The target is DNA primase from Hyphomicrobiales, possibly a single domain of it.

Target sequence: MKRRRINFERVASAALAAAPSIVSRWLPDGRREGVEWVARNPKRGDRRHGSLKINLSTGKWADFATGDGGRDLVALAAFLFDLKQPEAAEKVAGMLGVMAYDD

Starting nanobody, numbered sequentially rather than by an antibody scheme: EVQLVESGGGLVQPGGSLTLSCAASGFTFSDNWMAWYRQAPGKKRELVAYIDDDGDTDYMDSVKGRFTISRDNAKNSVYLQMNSLRAEDTAVYYCAKLDPDGGSFTFSTADYWGQGTLVTVSS

In silico complex, binder last:
């Protein structure tokens, strides 16, 4: 294939360094609870309870009501915005001003 | 051939304790996140707890402080210690391998599930 290689770890690390500002922007109805951002899952129509949890120290996240989860904030972006992983990495990198591609 | 075999389910009184075990084979166990899910009659399946490859854990709110997930990489096994059991904990419990391709997990990958073990909490 003709695609350049994406450095997913670099993008995820940069996102983690800015995790509180990123998750509050993406999930503005959430609240910080200790080391976690707790929000309703916008893809589920959850109106009452914050089932989606993001660890601000590690970038790991899960929705315990549905069992969806991911290792980092790039995966979270892919989940929230219905993107494939490469597209999510590109958008997150652009938002952060970091290089998504190796070359 | 991923294989996950749960055991340790049974009938227990409220306030009691139970330890679930899951024996894993067919993959590099130490590189994978593992989880326990449960499904109660008439309810949707839910994630109870996960443990990542570094041993870090998280839990659904209703089980925090009562349940402990752990792993033994030497035995390719994951465990769920369940204490202070309540009637609402009655469910079939499933061990799951969470090895996200591209960083996300999904319940729809039933090929990465055990057969389940029934936990009944009843007086």

All structures and binding effects here are computed predictions that only experiments could confirm.

## Mutant 1: F105Y

F105Y, in the binder's CDR3, leaves predicted binding essentially unchanged. F105 lies against target G69 and G70, with a backbone hydrogen bond to G69. Tyrosine gives up these contacts and rests on target R71, apparently an even trade. The starting design remains the incumbent.

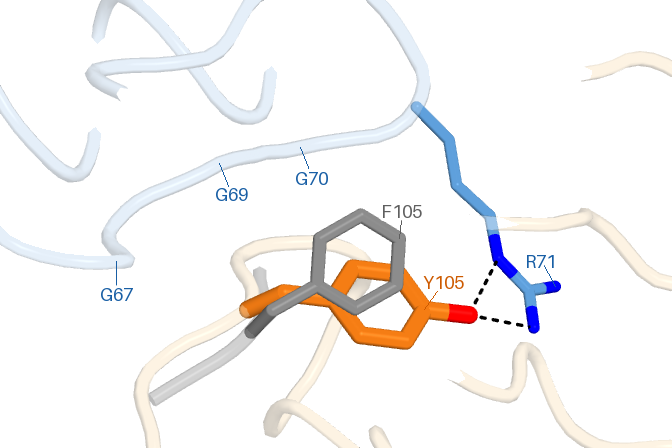
F105Y beside target G67, G69, G70 and R71, with the old side chain gray, the new one orange and target residues blue. In every panel, a dashed line is a polar contact in that particular model; a bond that most other predictions lack is treated as absent in the text.

## Mutant 2: P100F

Predicted affinity rises sharply with the CDR3 edit P100F. Proline only grazes target R71, whereas phenylalanine settles against it, plausibly because a flat ring suits arginine's long chain and planar tip. Elsewhere, binder Y50 gains contact with target A62, binder F105 meets target D68, and the backbone of binder Y59 hydrogen-bonds to target K53. This mutant becomes the incumbent.

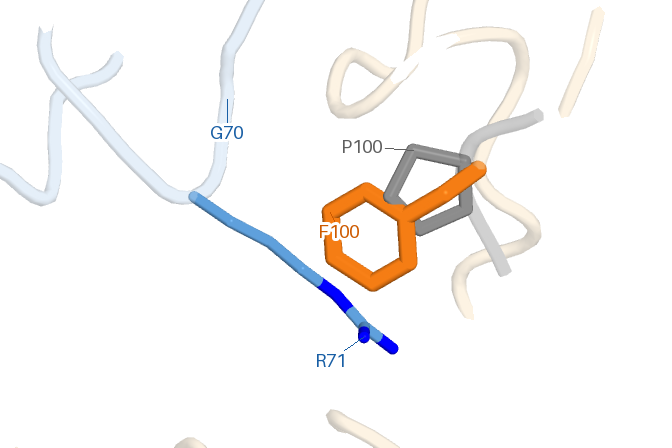
P100F with target G70 and R71.

## Mutant 3: F107Q

F107Q, also in CDR3, is predicted to be beneficial. The incumbent's phenylalanine only skims target T66 and G67, while glutamine fits against T66 and hydrogen-bonds to its backbone. An amide may suit this polar edge better than a ring. Binder D58 also gains a salt bridge to target K53, and the edit is carried forward.

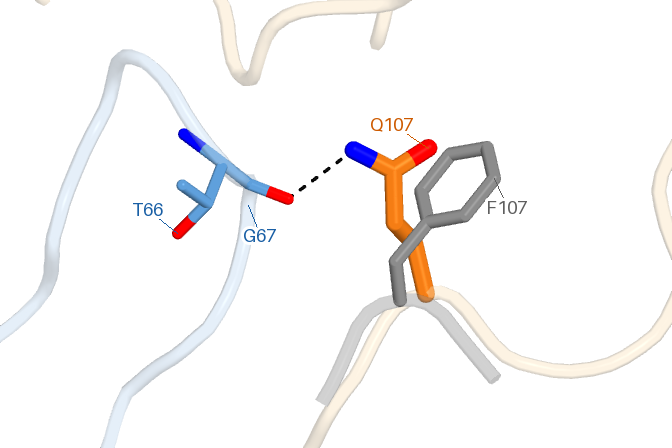
F107Q with target T66 and G67.

## Mutant 4: D58E and F105I

Combining D58E in CDR2 with F105I in CDR3 greatly reduces predicted binding. In the incumbent, D58 engages target K53 and F64, and F105 lies along target D68 and G69. The mutant cannot be placed reliably on the target, so contacts cannot explain the loss or assign it to either edit. Neither is kept.

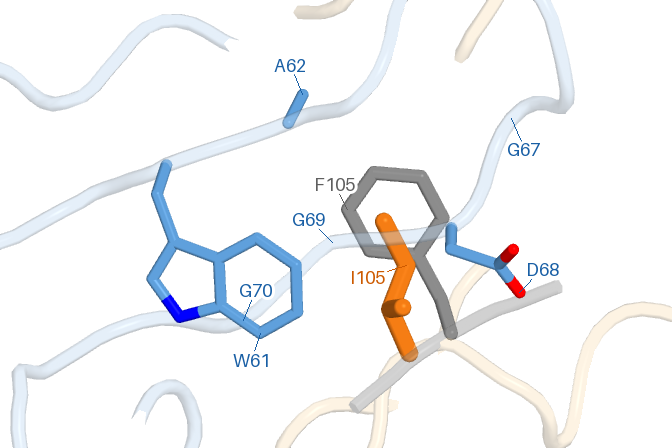
F105I with target W61, A62 and G67 through G70.

## Mutant 5: S104G and T106V

Together, the CDR3 edits S104G and T106V are predicted to diminish binding. Valine keeps threonine's contact with target D68, glycine loses serine's faint touch on target W61, and binder Q107 no longer nestles against target T66. These small shifts do not reveal which edit matters. The incumbent stays.

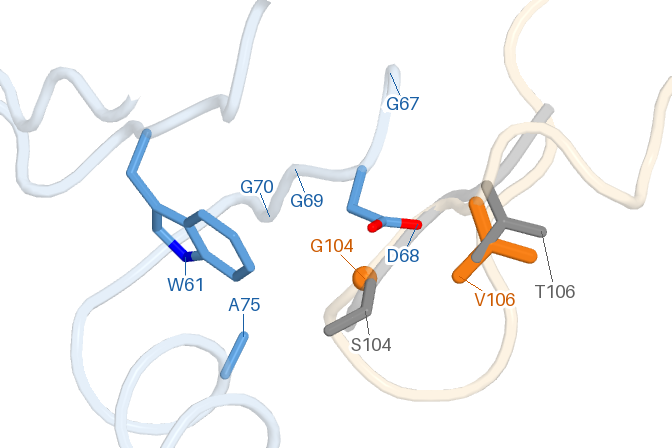
S104G and T106V with target W61, G67 through G70, and A75.

## Mutant 6: F100Y and S104G

With F100Y and S104G in CDR3, predicted affinity falls steeply. Tyrosine preserves the ring's contacts with target G70 and R71 and adds a hydrogen bond to the R71 backbone. In CDR2, however, Y50 loses target A62, and D58 and Y59 lose their bonds to target K53. Those distant losses may outweigh the local gain, though neither edit can be singled out. Both are discarded.

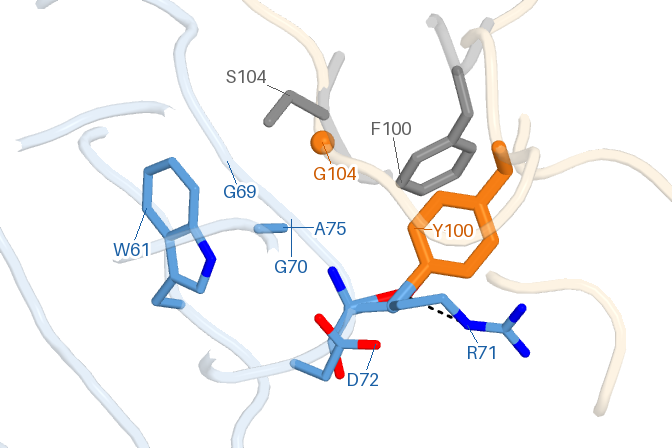
F100Y and S104G with target W61, G69 through D72, and A75.

## Mutant 7: D111K

The CDR3 charge reversal D111K is predicted to be neutral. Neither side chain makes lasting contact with the target, which probably explains the tolerance. A close approach of like charges, binder D61 and target E33, disappears without evident benefit. The incumbent keeps D111.

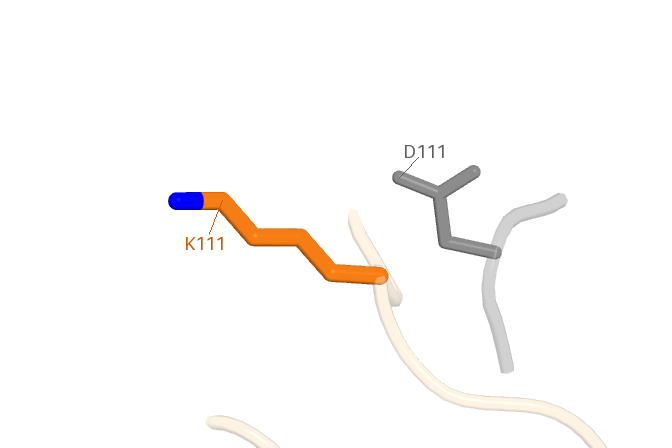
D111K, with the old binder overlaid on the new pose and no target residue near enough to draw.

## Mutant 8: D58N and G102Y

Predicted binding is reduced when D58N in CDR2 accompanies G102Y in CDR3. Asparagine replaces a like-charge encounter with target E36 by a hydrogen bond, but forfeits the salt bridge to target K53. Where glycine only brushes target Q85, tyrosine reaches F8, Q85 and P86. Binder S104 also bonds to Q85, while binder Y50 loses target A62. The cost could lie in the lost charge pair or in lost glycine flexibility. The incumbent stands.

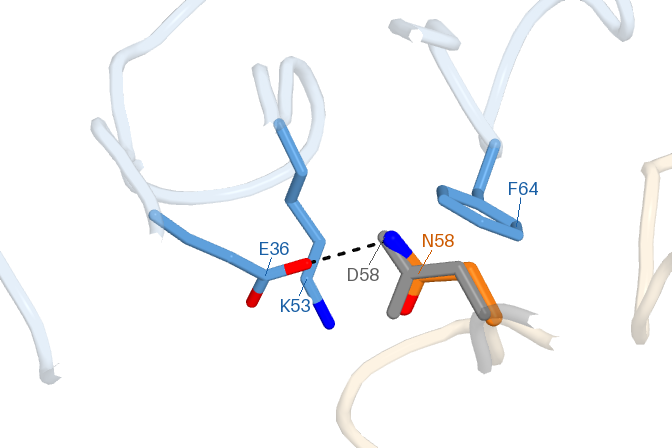
D58N with target E36, K53 and F64.

## Mutant 9: F105W and T106I

The CDR3 pair F105W and T106I is predicted to boost binding. Tryptophan retains phenylalanine's contacts with target D68 and G69, extends to A62 and G70, and hydrogen-bonds to the G67 backbone. Isoleucine, like threonine, leans on target D68.

The surrounding loop adjusts: binder G102 and Q107 gain backbone hydrogen bonds to target R71 and D68 respectively, while Q107 releases target T66 and binder F100 leaves target G70. Tryptophan's broad ring and NH donor offer a plausible explanation, but the gain belongs to the pair. Both edits enter the incumbent.

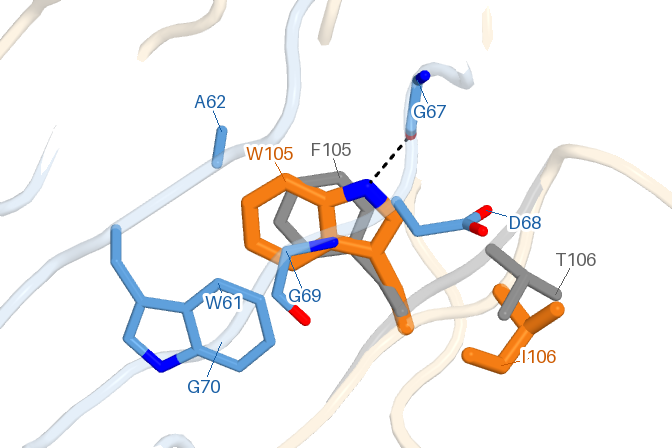
F105W and T106I with target W61, A62 and G67 through G70.

## Mutant 10: D58K

D58K in CDR2 is predicted to be strongly deleterious. Aspartate pairs with target K53 and sits against F64, whereas lysine makes only glancing contact with target E36, N55 and F64. Binder Y59 also loses target K53, and binder L47 loses target G67. Although nearby E36 might seem to invite a positive charge, the pairing with K53 appears to matter more. D58 stays.

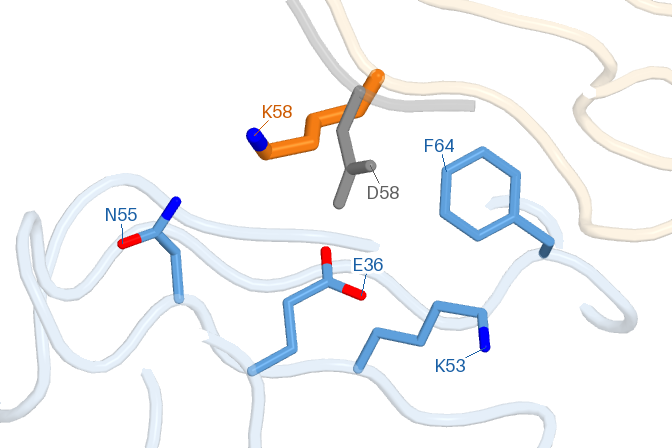
D58K with target E36, K53, N55 and F64.

## Mutant 11: S104G

With S104G alone, predicted affinity falls. This CDR3 position keeps its light contacts with target G69, G70 and A75 but loses W61, and binder G102 loses its backbone bond to target R71. Glycine may loosen the loop, so even a residue with little direct contact can matter. It may also have contributed to the losses in mutants 5 and 6. The incumbent retains serine.

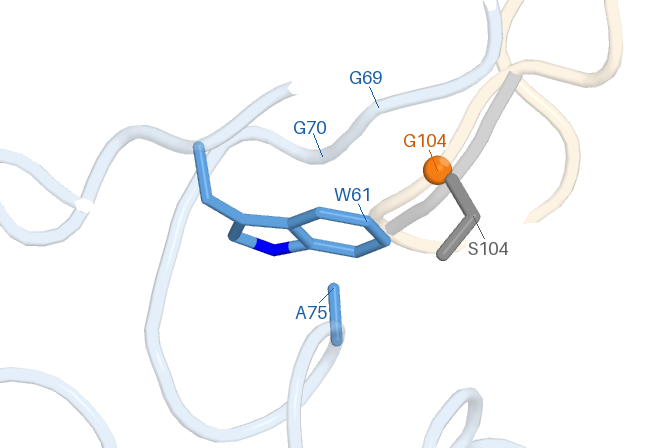
S104G with target W61, G69, G70 and A75.

## Mutant 12: Y50A and I106V

Y50A in CDR2 plus I106V in CDR3 greatly diminishes predicted binding. Tyrosine rests against target F64, while alanine has no stable target contact. Valine still meets target D68, but binder W105 loses target A62 and binder G102 loses its bond to target R71. Removing the aromatic ring seems the likelier cause, though it is not tested alone. Both edits are dropped.

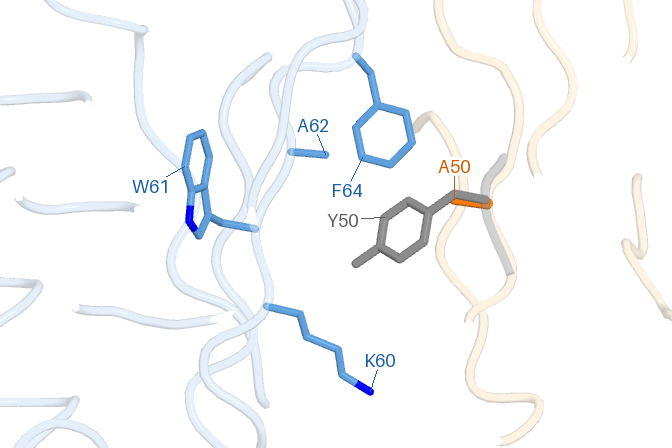
Y50A with target K60, W61, A62 and F64.

## Mutant 13: I106R

Predicted binding is about the same after I106R in CDR3. Arginine keeps the contact with target D68 and reaches F79, but forms no salt bridge. Binder F100 regains target G70 and binder Q107 its bond to target T66, while binder L47 loses target G67. The changes seem to balance, and the incumbent keeps isoleucine.

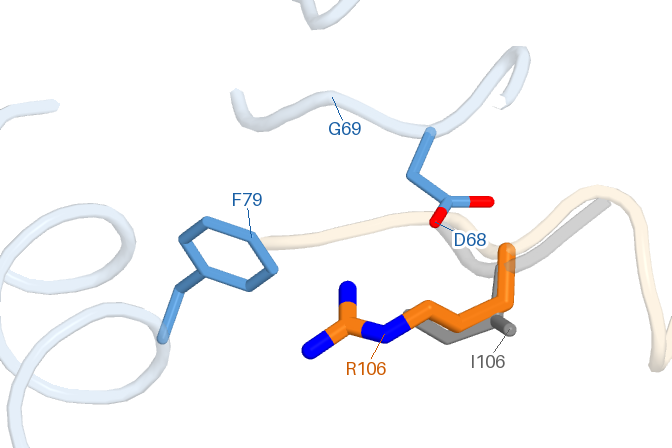
I106R with target D68, G69 and F79.

## Mutant 14: G103P and S104G

The adjacent CDR3 edits G103P and S104G bring a large fall in predicted affinity. Proline keeps the backbone bond to target R71 and adds contacts with D72, A75 and Q85. Binder G102 loses its bond to R71 and position 104 loses target W61, as with S104G alone. The steeper fall here suggests that rigid proline strains the loop, at least beside G104. Neither edit is adopted.

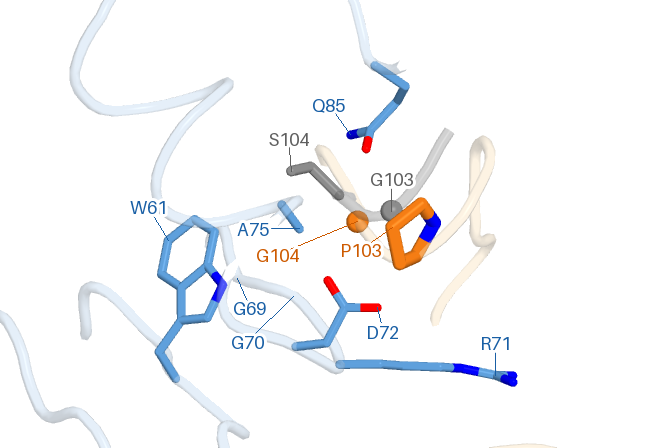
G103P and S104G with target W61, G69 through D72, A75 and Q85.

## Mutant 15: D52E

Lengthening a CDR2 acid through D52E reduces predicted binding. Glutamate preserves the salt bridge to target K60 and adds close contact with it, yet binder D58 and Y59 lose their bonds to target K53. The extra methylene may push CDR2 out of register. The incumbent keeps aspartate.

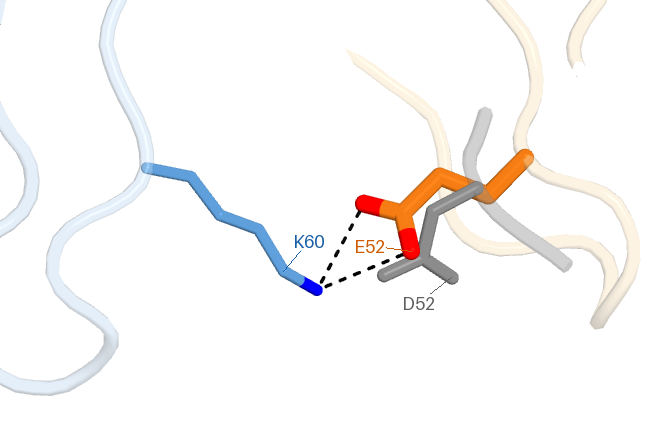
D52E with target K60.

## Mutant 16: S108F

S108F in CDR3 is predicted to be deleterious. Serine touches target T66 and hydrogen-bonds to target D68 through both backbone and side chain. Phenylalanine makes no persistent contact, probably because it is bulky and lacks the hydroxyl. Binder Q107 gains a bond to D68, but binder I106 loses that residue and binder W105 loses target G70. The edit is not kept.

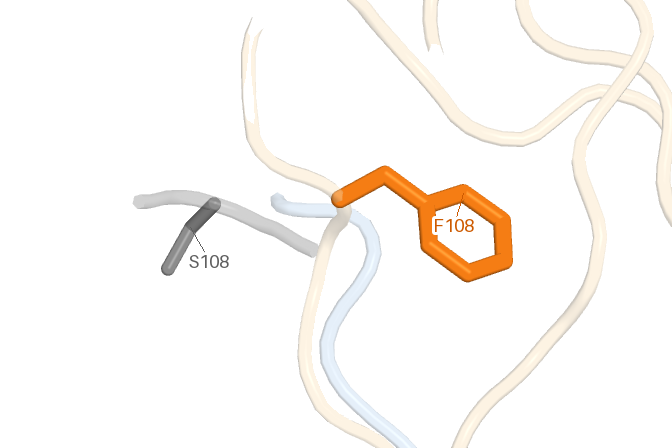
S108F, with the old binder overlaid on the new pose and no target residue within drawing range.

## The final design

The best design overall is mutant 9, which carries P100F, F105W, T106I and F107Q. Its predicted binding is greatly improved over the start, and its interface is modelled with confidence.

Final sequence: EVQLVESGGGLVQPGGSLTLSCAASGFTFSDNWMAWYRQAPGKKRELVAYIDDDGDTDYMDSVKGRFTISRDNAKNSVYLQMNSLRAEDTAVYYCAKLDFDGGSWIQSTADYWGQGTLVTVSS

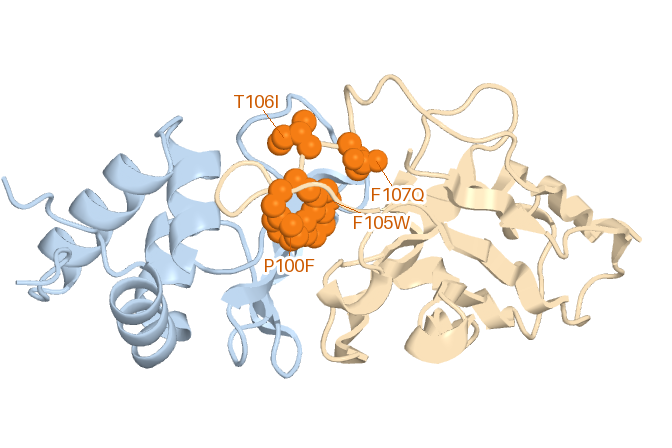
The final complex, with the target pale blue, the binder pale orange and the side chains changed from the start as orange spheres.

## What this target wants

The predictions favor a CDR3 that follows the target's glycine-rich stretch from T66 to R71, combining flat rings with hydrogen bonds to the exposed backbone. On the binder, that means phenylalanine at 100, tryptophan at 105 paired with isoleucine or arginine at 106, polar glutamine at 107, and small serines at 104 and 108. Position 111 tolerates either charge.

Outside CDR3, the favored design keeps short acids, with D52 and D56 facing target K60 and D58 facing target K53, and an aromatic Y50 against target F64. Binder W33, Y37, L47, Y59, M60, D61 and K64 also support the modelled interface, though alternatives there are untested.

The predictions argue against lysine at binder position 58, glutamate at 52, glycine at 104 and phenylalanine at 108. Y50A, D58E, D58N, F100Y, G102Y, G103P, F105I and valine at 106 are suspect only from paired edits. Added local contacts appear to help little when they come at the expense of CDR3's shape or CDR2's hold on target K53.